Nanobody design against sporulation protein Cse60

The target was sporulation protein Cse60 from Nitrosocosmicus, or possibly one domain of it: MNMTRVKIYHNQQLSDLEKNINEFLKKEEVRRLIDVKFIANSQNDVENYAALILYEENMNPDKEDPQIYE

The starting binder was a nanobody (VHH), numbered here sequentially along the chain: QVKLEESGGGLVQAGGSLRLSCAASERLSSNAMMAWFRQAPGAEREFVAVIGSYPDLTYYADSVKGRFTISRDNAKVTVYLQMNNLKREDTAVYFCAVSEGNEFDLDDDDPDYWGQGTQVTVSS

A model of the two together, with the target as the first chain:
């Protein structure tokens, strides 16, 4: 059972944003990357970099310990 | 507790347009994402569009891409959905949703807040 999710990261340094995206994509819960939307802008002399990550989440029940007793 | 109030639904002929609005009762976090979902009779609720804290960070379901536009007014804490070239399959109750975190689940639709929904009916 897979779920589609959106994750947003933003940073004032592009290298930090790249690191956050790459570390996120390594997570076991990320089954498949679908799309990435990226923006860069400057507001009030502050640089902003942001990305929206669309991905399939691996909602594998085997990762949870189902204790189903009454 | 934040309350969301949708407006702008109604009956429209195919090919027509409607604009939905959803106002939040209080200021949201700077990371808040706002979204629209819809639910047709007998169907599961499905994602329509989401907009992030930056106006250009938007994503649309394939079924509405090119016809619907999501936008937000942060000063009024309001999200809008402009629906053009409406089709019979767009008939549904449209729900506003808000997540105050930096992630939004498009399938398991567990946002922090839901609106009550507004009916959109597209006739031929």
């Amino acid at each position: 059972m897979n779920m589609t999710r959106v994750k947003i990261y933003h940073n004032q340094q592009l290298s930090d944003l790249e690191k956050n995206i790459n570390e996120f994509l390594k997570k076991e819960e990320v089954r498949r990357l679908i799309d990435v939307k990226f923006i860069a802008n400057s507001q009030n002399d502050v640089e902003n970099y942001a990305a929206l990550i669309l991905y399939e989440e691996n909602m594998n029940p085997d990762k949870e310990d189902p204790q189903i007793y009454e | 507790q934040v309350k969301l109030e949708e407006s702008g639904g109604g009956l429209v002929q195919a090919g027509g347009s409607l604009r939905l609005s959803c106002a939040a009762s209080e200021r949201l976090s700077s990371n808040a994402m706002m979204a629209w979902f819809r639910q047709a009779p007998g169907a599961e609720r499905e994602f329509v569009a989401v907009i992030g804290s930056y106006p250009d960070l938007t994503y649309y379901a394939d079924s509405v891409k090119g016809r619907f536009t999501i936008s937000r007014d942060n000063a009024k804490v309001t999200v809008y959905l402009q629906m053009n070239n409406l089709k019979r399959e767009d008939t549904a109750v449209y729900f506003c949703a808000v997540s105050e975190g930096n992630e939004f689940d498009l399938d398991d639709d567990d946002p922090d807040y839901w609106g009550q929904g507004t009916q959109v009916t597209v006739s031929s």

All structures and binding effects described here were predicted by computation, and none was measured.

The first variant, Y54S+L106D+D107R, was predicted to be advantageous and became the template. In CDR3, L106 had packed against target V6; aspartate kept that contact and added packing and a salt bridge with target R5. D107 had only grazed target T4, whereas arginine paired with target E29 and E57, despite lying near the positive R5. In CDR2, Y54S gave up a hydrogen bond to target N48 and packing on N48 and A50. The pose shifted, and binder F104 came to rest on target I8. Better charge matching plausibly outweighed the lost tyrosine contacts, although no mutation was tested alone.

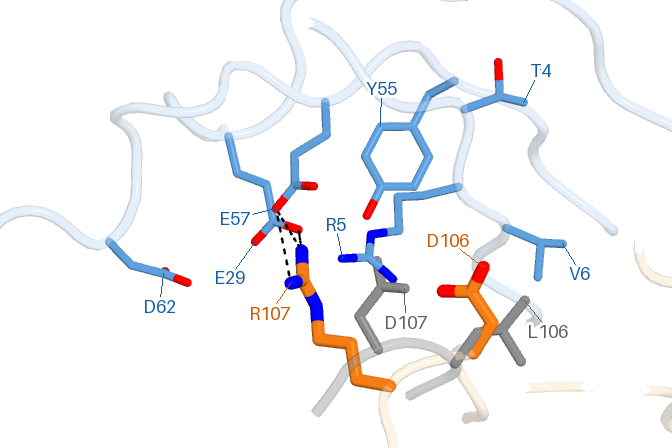
D107R and L106D near target R5, V6, E29 and E57, with the old binder laid onto the new pose, old side chains in gray, new ones in orange and target residues in blue. These views use one predicted model apiece and draw its polar contacts as dashes; the discussion ignores those that don't recur across predictions.

N31L+G101N+F104Y+D106S was far inferior by the score and gave no reliable pose. In the template, binder N31 and the backbone of G101 had hydrogen bonded to target H10, F104 had packed on target I8, and D106 had paired with target R5. Leucine lacks the amide of N31, serine lacks the charge of D106, and tyrosine brings a hydroxyl to a hydrophobic contact. Any of these could have contributed.

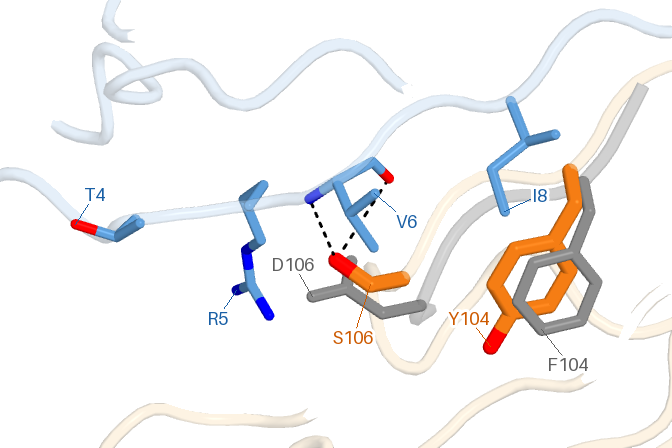
D106S and F104Y with target T4, R5, V6 and I8.

Y59S+F104L+D105E was predicted to be severely damaging, and the complex could not be modelled with confidence. Binder Y59, in CDR2, had covered target V6, L52 and L54, a hydrophobic patch that serine is probably too small to fill. The other mutations were milder, reshaping the side chain on target I8 and lengthening the acid paired with target K7, but their effects could not be separated.

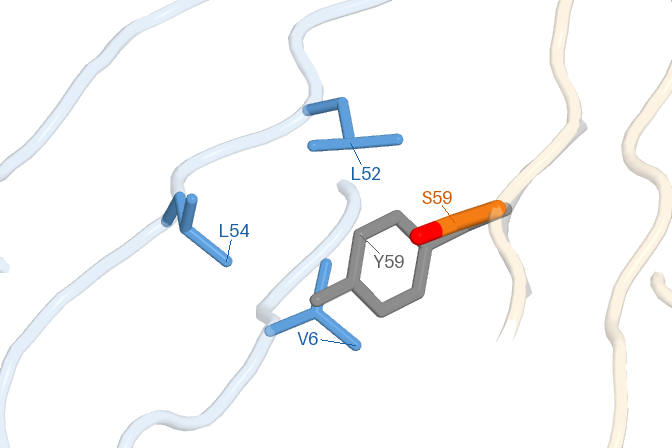
Y59S with target V6, L52 and L54, the variant laid onto the template's pose.

N102T+E103M+D106Q also scored as far inferior, with no dependable pose. Binder E103 had formed a salt bridge with target K7 and packed on Y9, while D106 had paired with target R5. Neutralizing both acids likely left these basic residues short of partners. N102 had bonded to target H10 through its backbone, which threonine could in principle still do.

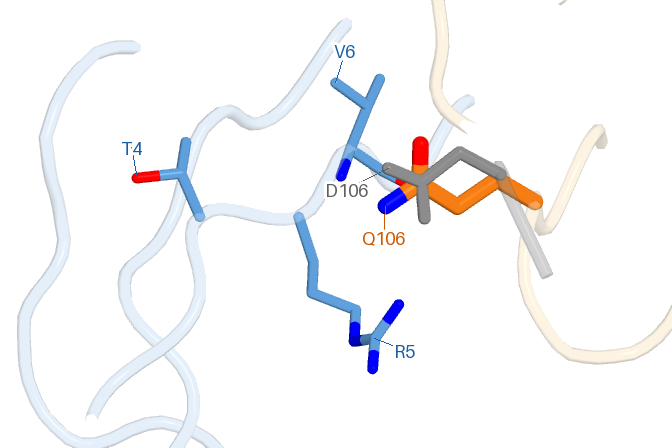
D106Q with target T4, R5 and V6.

A32T+M33F+P55T+L57V was superior by the score and became the new template. In CDR1, phenylalanine at 33 kept the methionine's contact with target I8 and extended it to H10, which T32 also brushed. In CDR2, P55 had made no lasting contact, but threonine packed on target N48, Y49 and A50. The smaller V57 stayed on target I39 and A50 while letting go of I8. Binder S54 gained packing on target N48, and binder N31 lost its packing on H10. Broader coverage of the target's strands may explain the net gain.

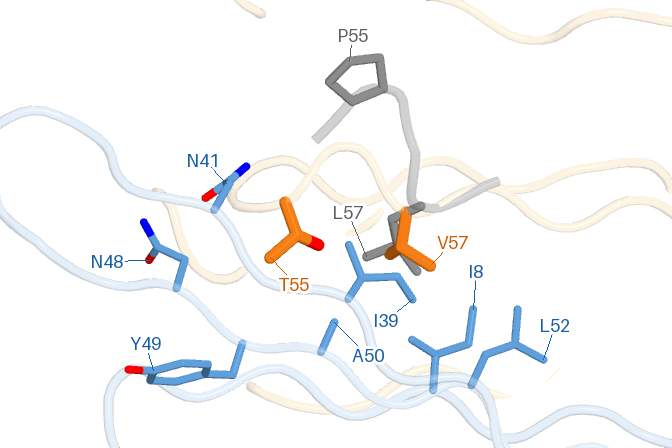
L57V and P55T with target I8, I39, N48, Y49 and A50.

For Y59F+F104D, the prediction was heavy damage and an uncertain pose. Binder F104 had lain on target I8 while their backbones hydrogen bonded. Aspartate put a charge at this hydrophobic contact, where shedding water would be costly. Y59F removed only a hydroxyl from the ring on target V6, L52 and L54, but could not be assumed harmless.

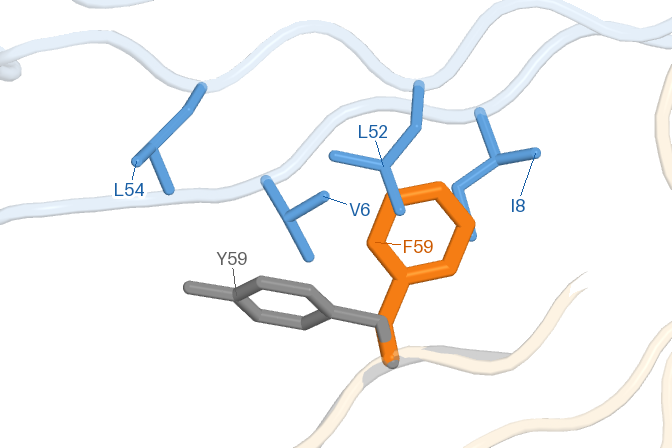
Y59F with target V6, I8, L52 and L54, the variant laid onto the template's pose.

N31A+Y59F+D106Y was far inferior to the template by the score, and no convincing complex emerged. Binder N31 by then only skimmed target H10, so alanine had little to lose. Tyrosine at 106 replaced the acid paired with target R5 with a bulky neutral ring. This seemed a likely cost, though Y59F was again present.

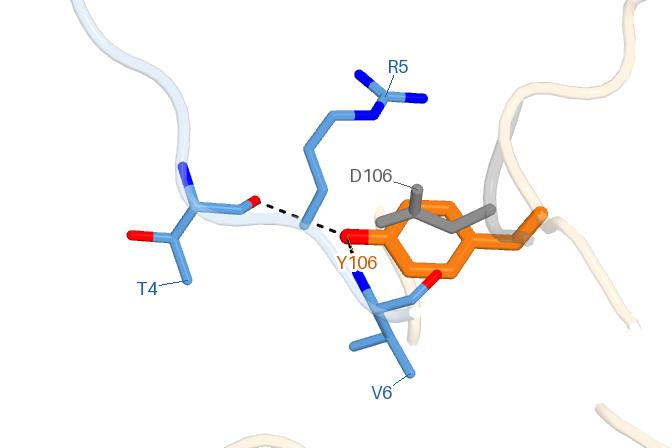
D106Y with target T4, R5 and V6.

F33Y+R107L was predicted to be strongly damaging and left the pose unresolved. Leucine at 107 removed the like charge beside target R5, but also the means of pairing with target E29 and E57. Those salt bridges may have been worth more than relief from the repulsion. The hydroxyl added to binder F33 might also have fitted poorly against target I8 and H10.

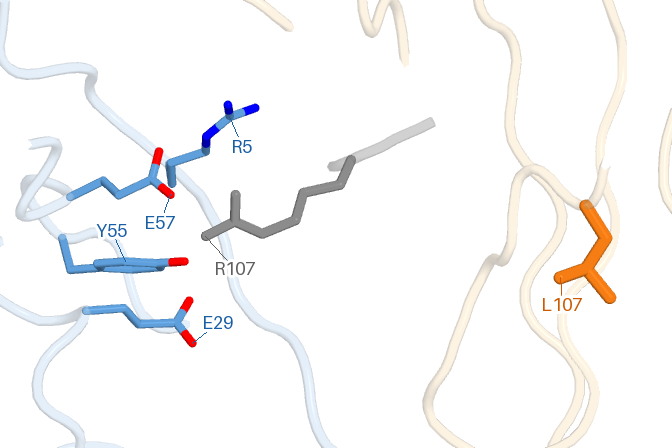
R107L with target R5, E29, Y55 and E57, the variant laid onto the template's pose.

S30N+F33L+V57L+F104I came out far inferior by the score, with the binder in a shifted pose. Binder L33 kept target H10 but lost I8, and N30 lost the serine's light touch on H10. L57 added target N48 to its contacts, while binder S54 lost N48 and T55 lost Y49 and A50. I104 preserved both the backbone bond and the packing with target I8. New framework contacts, from binder E44 to target M3 and from F47 to target I8 and L52, apparently did not make up for the losses in CDR1 and CDR2.

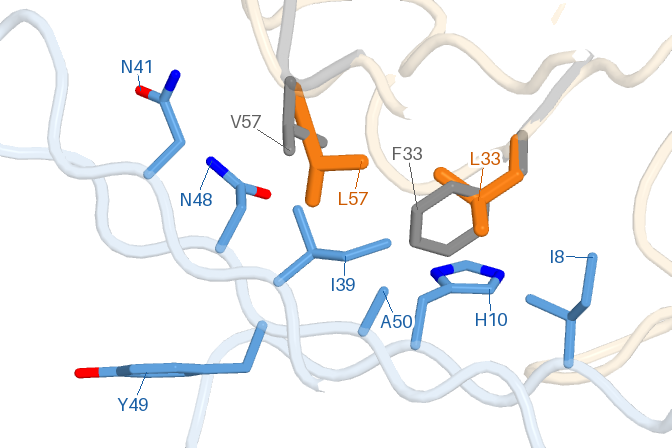
V57L and F33L with target I8, H10, I39, N48 and A50, the old binder laid onto the new pose.

T55K+F104L+D105E was predicted to do major damage, yielding no trustworthy pose. A long, charged lysine may have been a poor substitute for the compact threonine on target N48, Y49 and A50. However, F104L and D105E, which altered the contacts with target I8 and K7, had now appeared together in two poor variants, so that pair was also suspect.

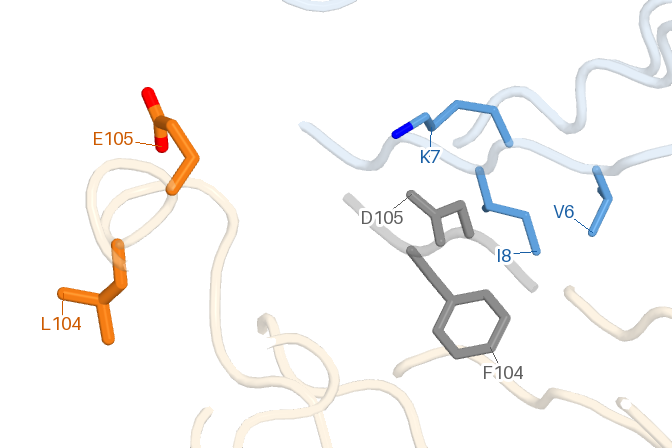
F104L and D105E with target V6, K7 and I8, the variant laid onto the template's pose.

T55W+Y59F+F104D was likewise far inferior by the score and could not be placed reliably. Tryptophan might have crowded the spot that binder T55 occupied on target N48, Y49 and A50. Because Y59F+F104D had already scored very poorly on the same template, the result said little about tryptophan itself.

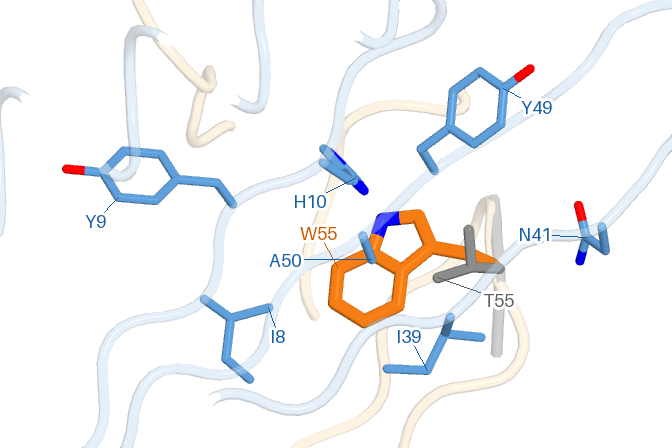
T55W with target I39, N41, Y49 and A50, the variant laid onto the template's pose.

N31I+S53M+F104I was predicted to be advantageous and was carried forward as the template. Binder N31 and S53 had only glanced off target H10, and neither replacement made a steady contact. I104 kept the phenylalanine's packing and backbone bond with target I8. Isoleucine's branched side chain favors an extended backbone, which may suit pairing with a target strand, but the contacts alone did not explain the gain. The result also suggested that F104I was not the main liability in S30N+F33L+V57L+F104I.

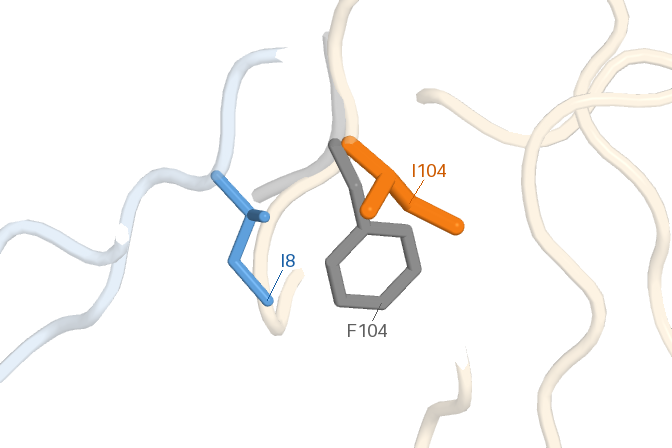
F104I with target I8.

E100L+E103G was inferior by the score. Position 100 had no steady target contact with either side chain. Glycine at 103 lost the salt bridge to target K7 and the packing on Y9, retaining only faint contact with I8 and Y9. The neighboring binder I104 also stopped packing on target I8. These losses pointed to E103G as the likelier cause, perhaps compounded by a more flexible CDR3.

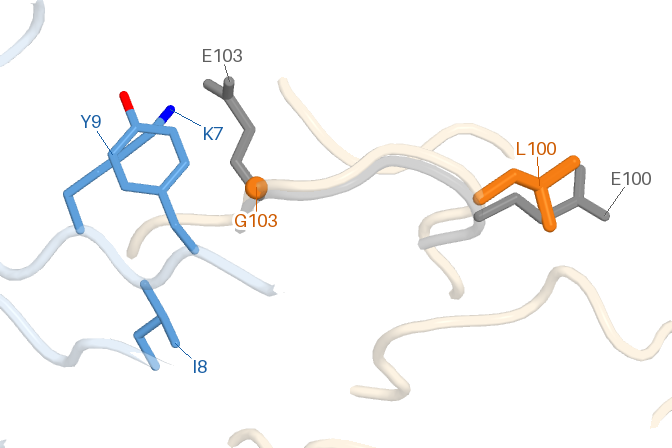
E103G and E100L with target K7, I8 and Y9.

F33M+V50I was predicted to be very damaging, and its pose was in doubt. Binder F33 had spanned target I8 and H10, whereas methionine in earlier designs had packed only on I8. Binder V50 lay just within reach of I8, so a larger isoleucine could have crowded that area. Since M33 had been compatible with earlier poses, its return alone was an incomplete explanation.

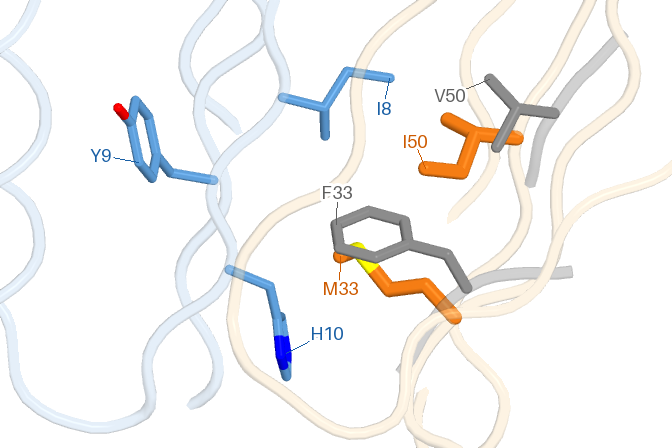
F33M and V50I with target I8, Y9 and H10.

By the score, E103D+D106N+R107Q was far inferior, and it produced no credible pose. It shortened the binder acid that reached target K7 and Y9, neutralized the one paired with target R5, and removed the positive partner of target E29 and E57. Amides can hydrogen bond but cannot form salt bridges, so much of the charge matching along CDR3 was probably lost.

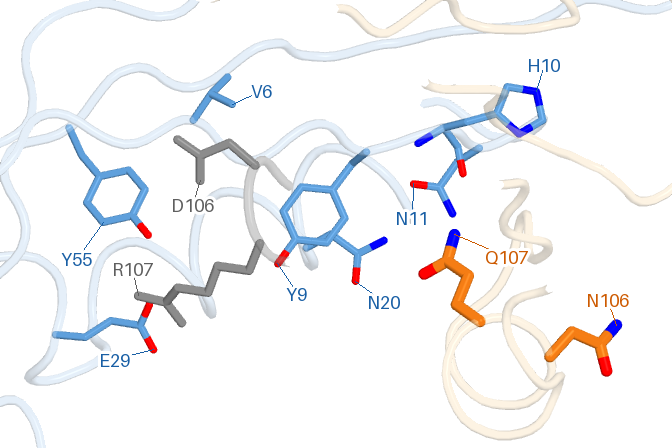
R107Q and D106N with target V6, E29 and Y55, the variant laid onto the template's pose.

D108G+P111I proved superior by the score and took over as the template. Neither CDR3 position had a steady target contact before or after, so the contacts offered no explanation. Adding a glycine and removing a proline may have let the loop settle more easily into its bound shape.

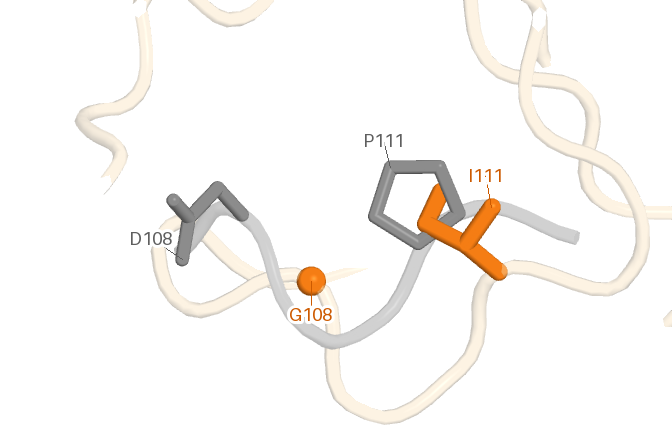
D108G and P111I, with no target residue close enough to be drawn.

Y59F+D105R was predicted to be highly damaging, with no well-defined pose. Binder D105 had packed against target K7 and formed a salt bridge with it, so arginine would be expected to turn attraction into repulsion. Every variant containing Y59F had fared badly, but always alongside other mutations, leaving the value of the hydroxyl unsettled.

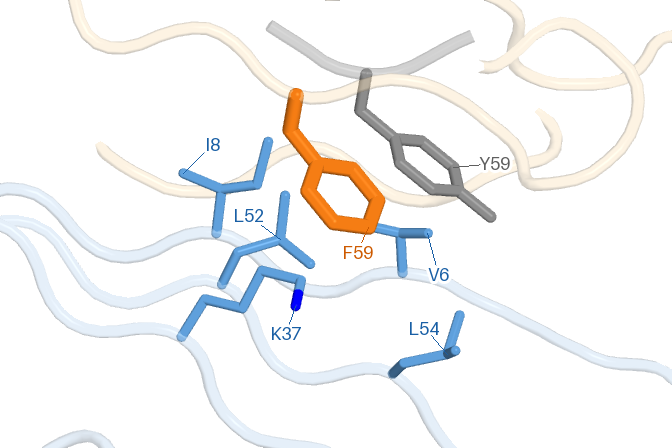
Y59F with target V6, I8, K37, L52 and L54.

V50Q+E103D was far inferior by the score and lacked a reliable pose. Binder E103 had paired with target K7 while hydrogen bonding to and packing on Y9. Aspartate kept the charge but may have been too short to serve both residues. Glutamine at 50 also placed a polar group beside the hydrophobic target I8, so either mutation could have been responsible.

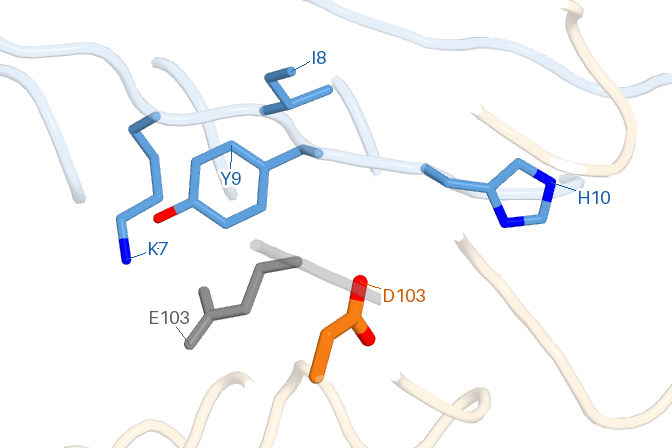
E103D with target K7, I8, Y9 and H10, the variant laid onto the template's pose.

The best design overall carried Y54S+L106D+D107R, A32T+M33F+P55T+L57V, N31I+S53M+F104I and D108G+P111I. It was far superior to the starting nanobody by the score, and its interface was predicted with confidence.

Its sequence was: QVKLEESGGGLVQAGGSLRLSCAASERLSSITFMAWFRQAPGAEREFVAVIGMSTDVTYYADSVKGRFTISRDNAKVTVYLQMNNLKREDTAVYFCAVSEGNEIDDRGDDIDYWGQGTQVTVSS

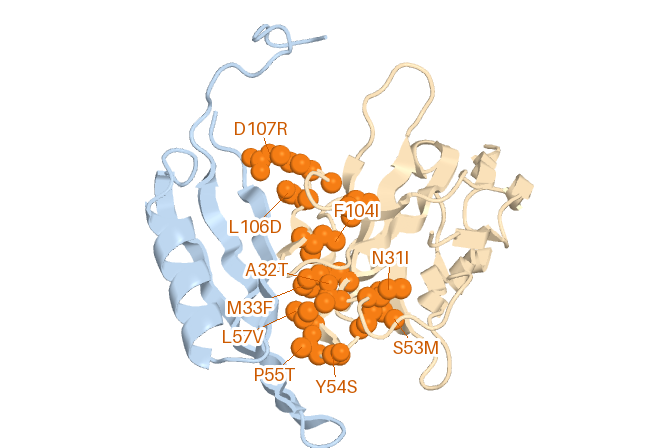
The whole final complex, with the target in pale blue, the binder in pale orange and side chains that differ from the start as orange spheres.

The predictions favored a CDR3 that ran along the target strand from R5 to H10 and matched its charges. Binder N102 and I104 made backbone bonds to target H10 and I8, with a hydrophobic side chain at 104 covering I8. Acids at binder 103, 105 and 110 met target K7, with glutamate at 103 also reaching Y9. Binder D106 paired with target R5, and R107 paired with target E29 and E57 while hydrogen bonding to Y55.

Elsewhere, the predictions favored phenylalanine at binder 33 on target I8 and H10, and tyrosine at 59 on target V6, L52 and L54. Compact residues suited the rest of the CDR2 contact: S54 on target N41 and N48, T55 on N48 and A50, and V57 on I39, A50 and L52. They argued against removing or reversing the charges at binder 103 and 105 to 107, changing the length of the acids at 103 and 105, putting charged or polar groups beside target I8, and replacing F33, V50, T55 or Y59. Because all variants combined mutations, these preferences remained inferences about individual positions.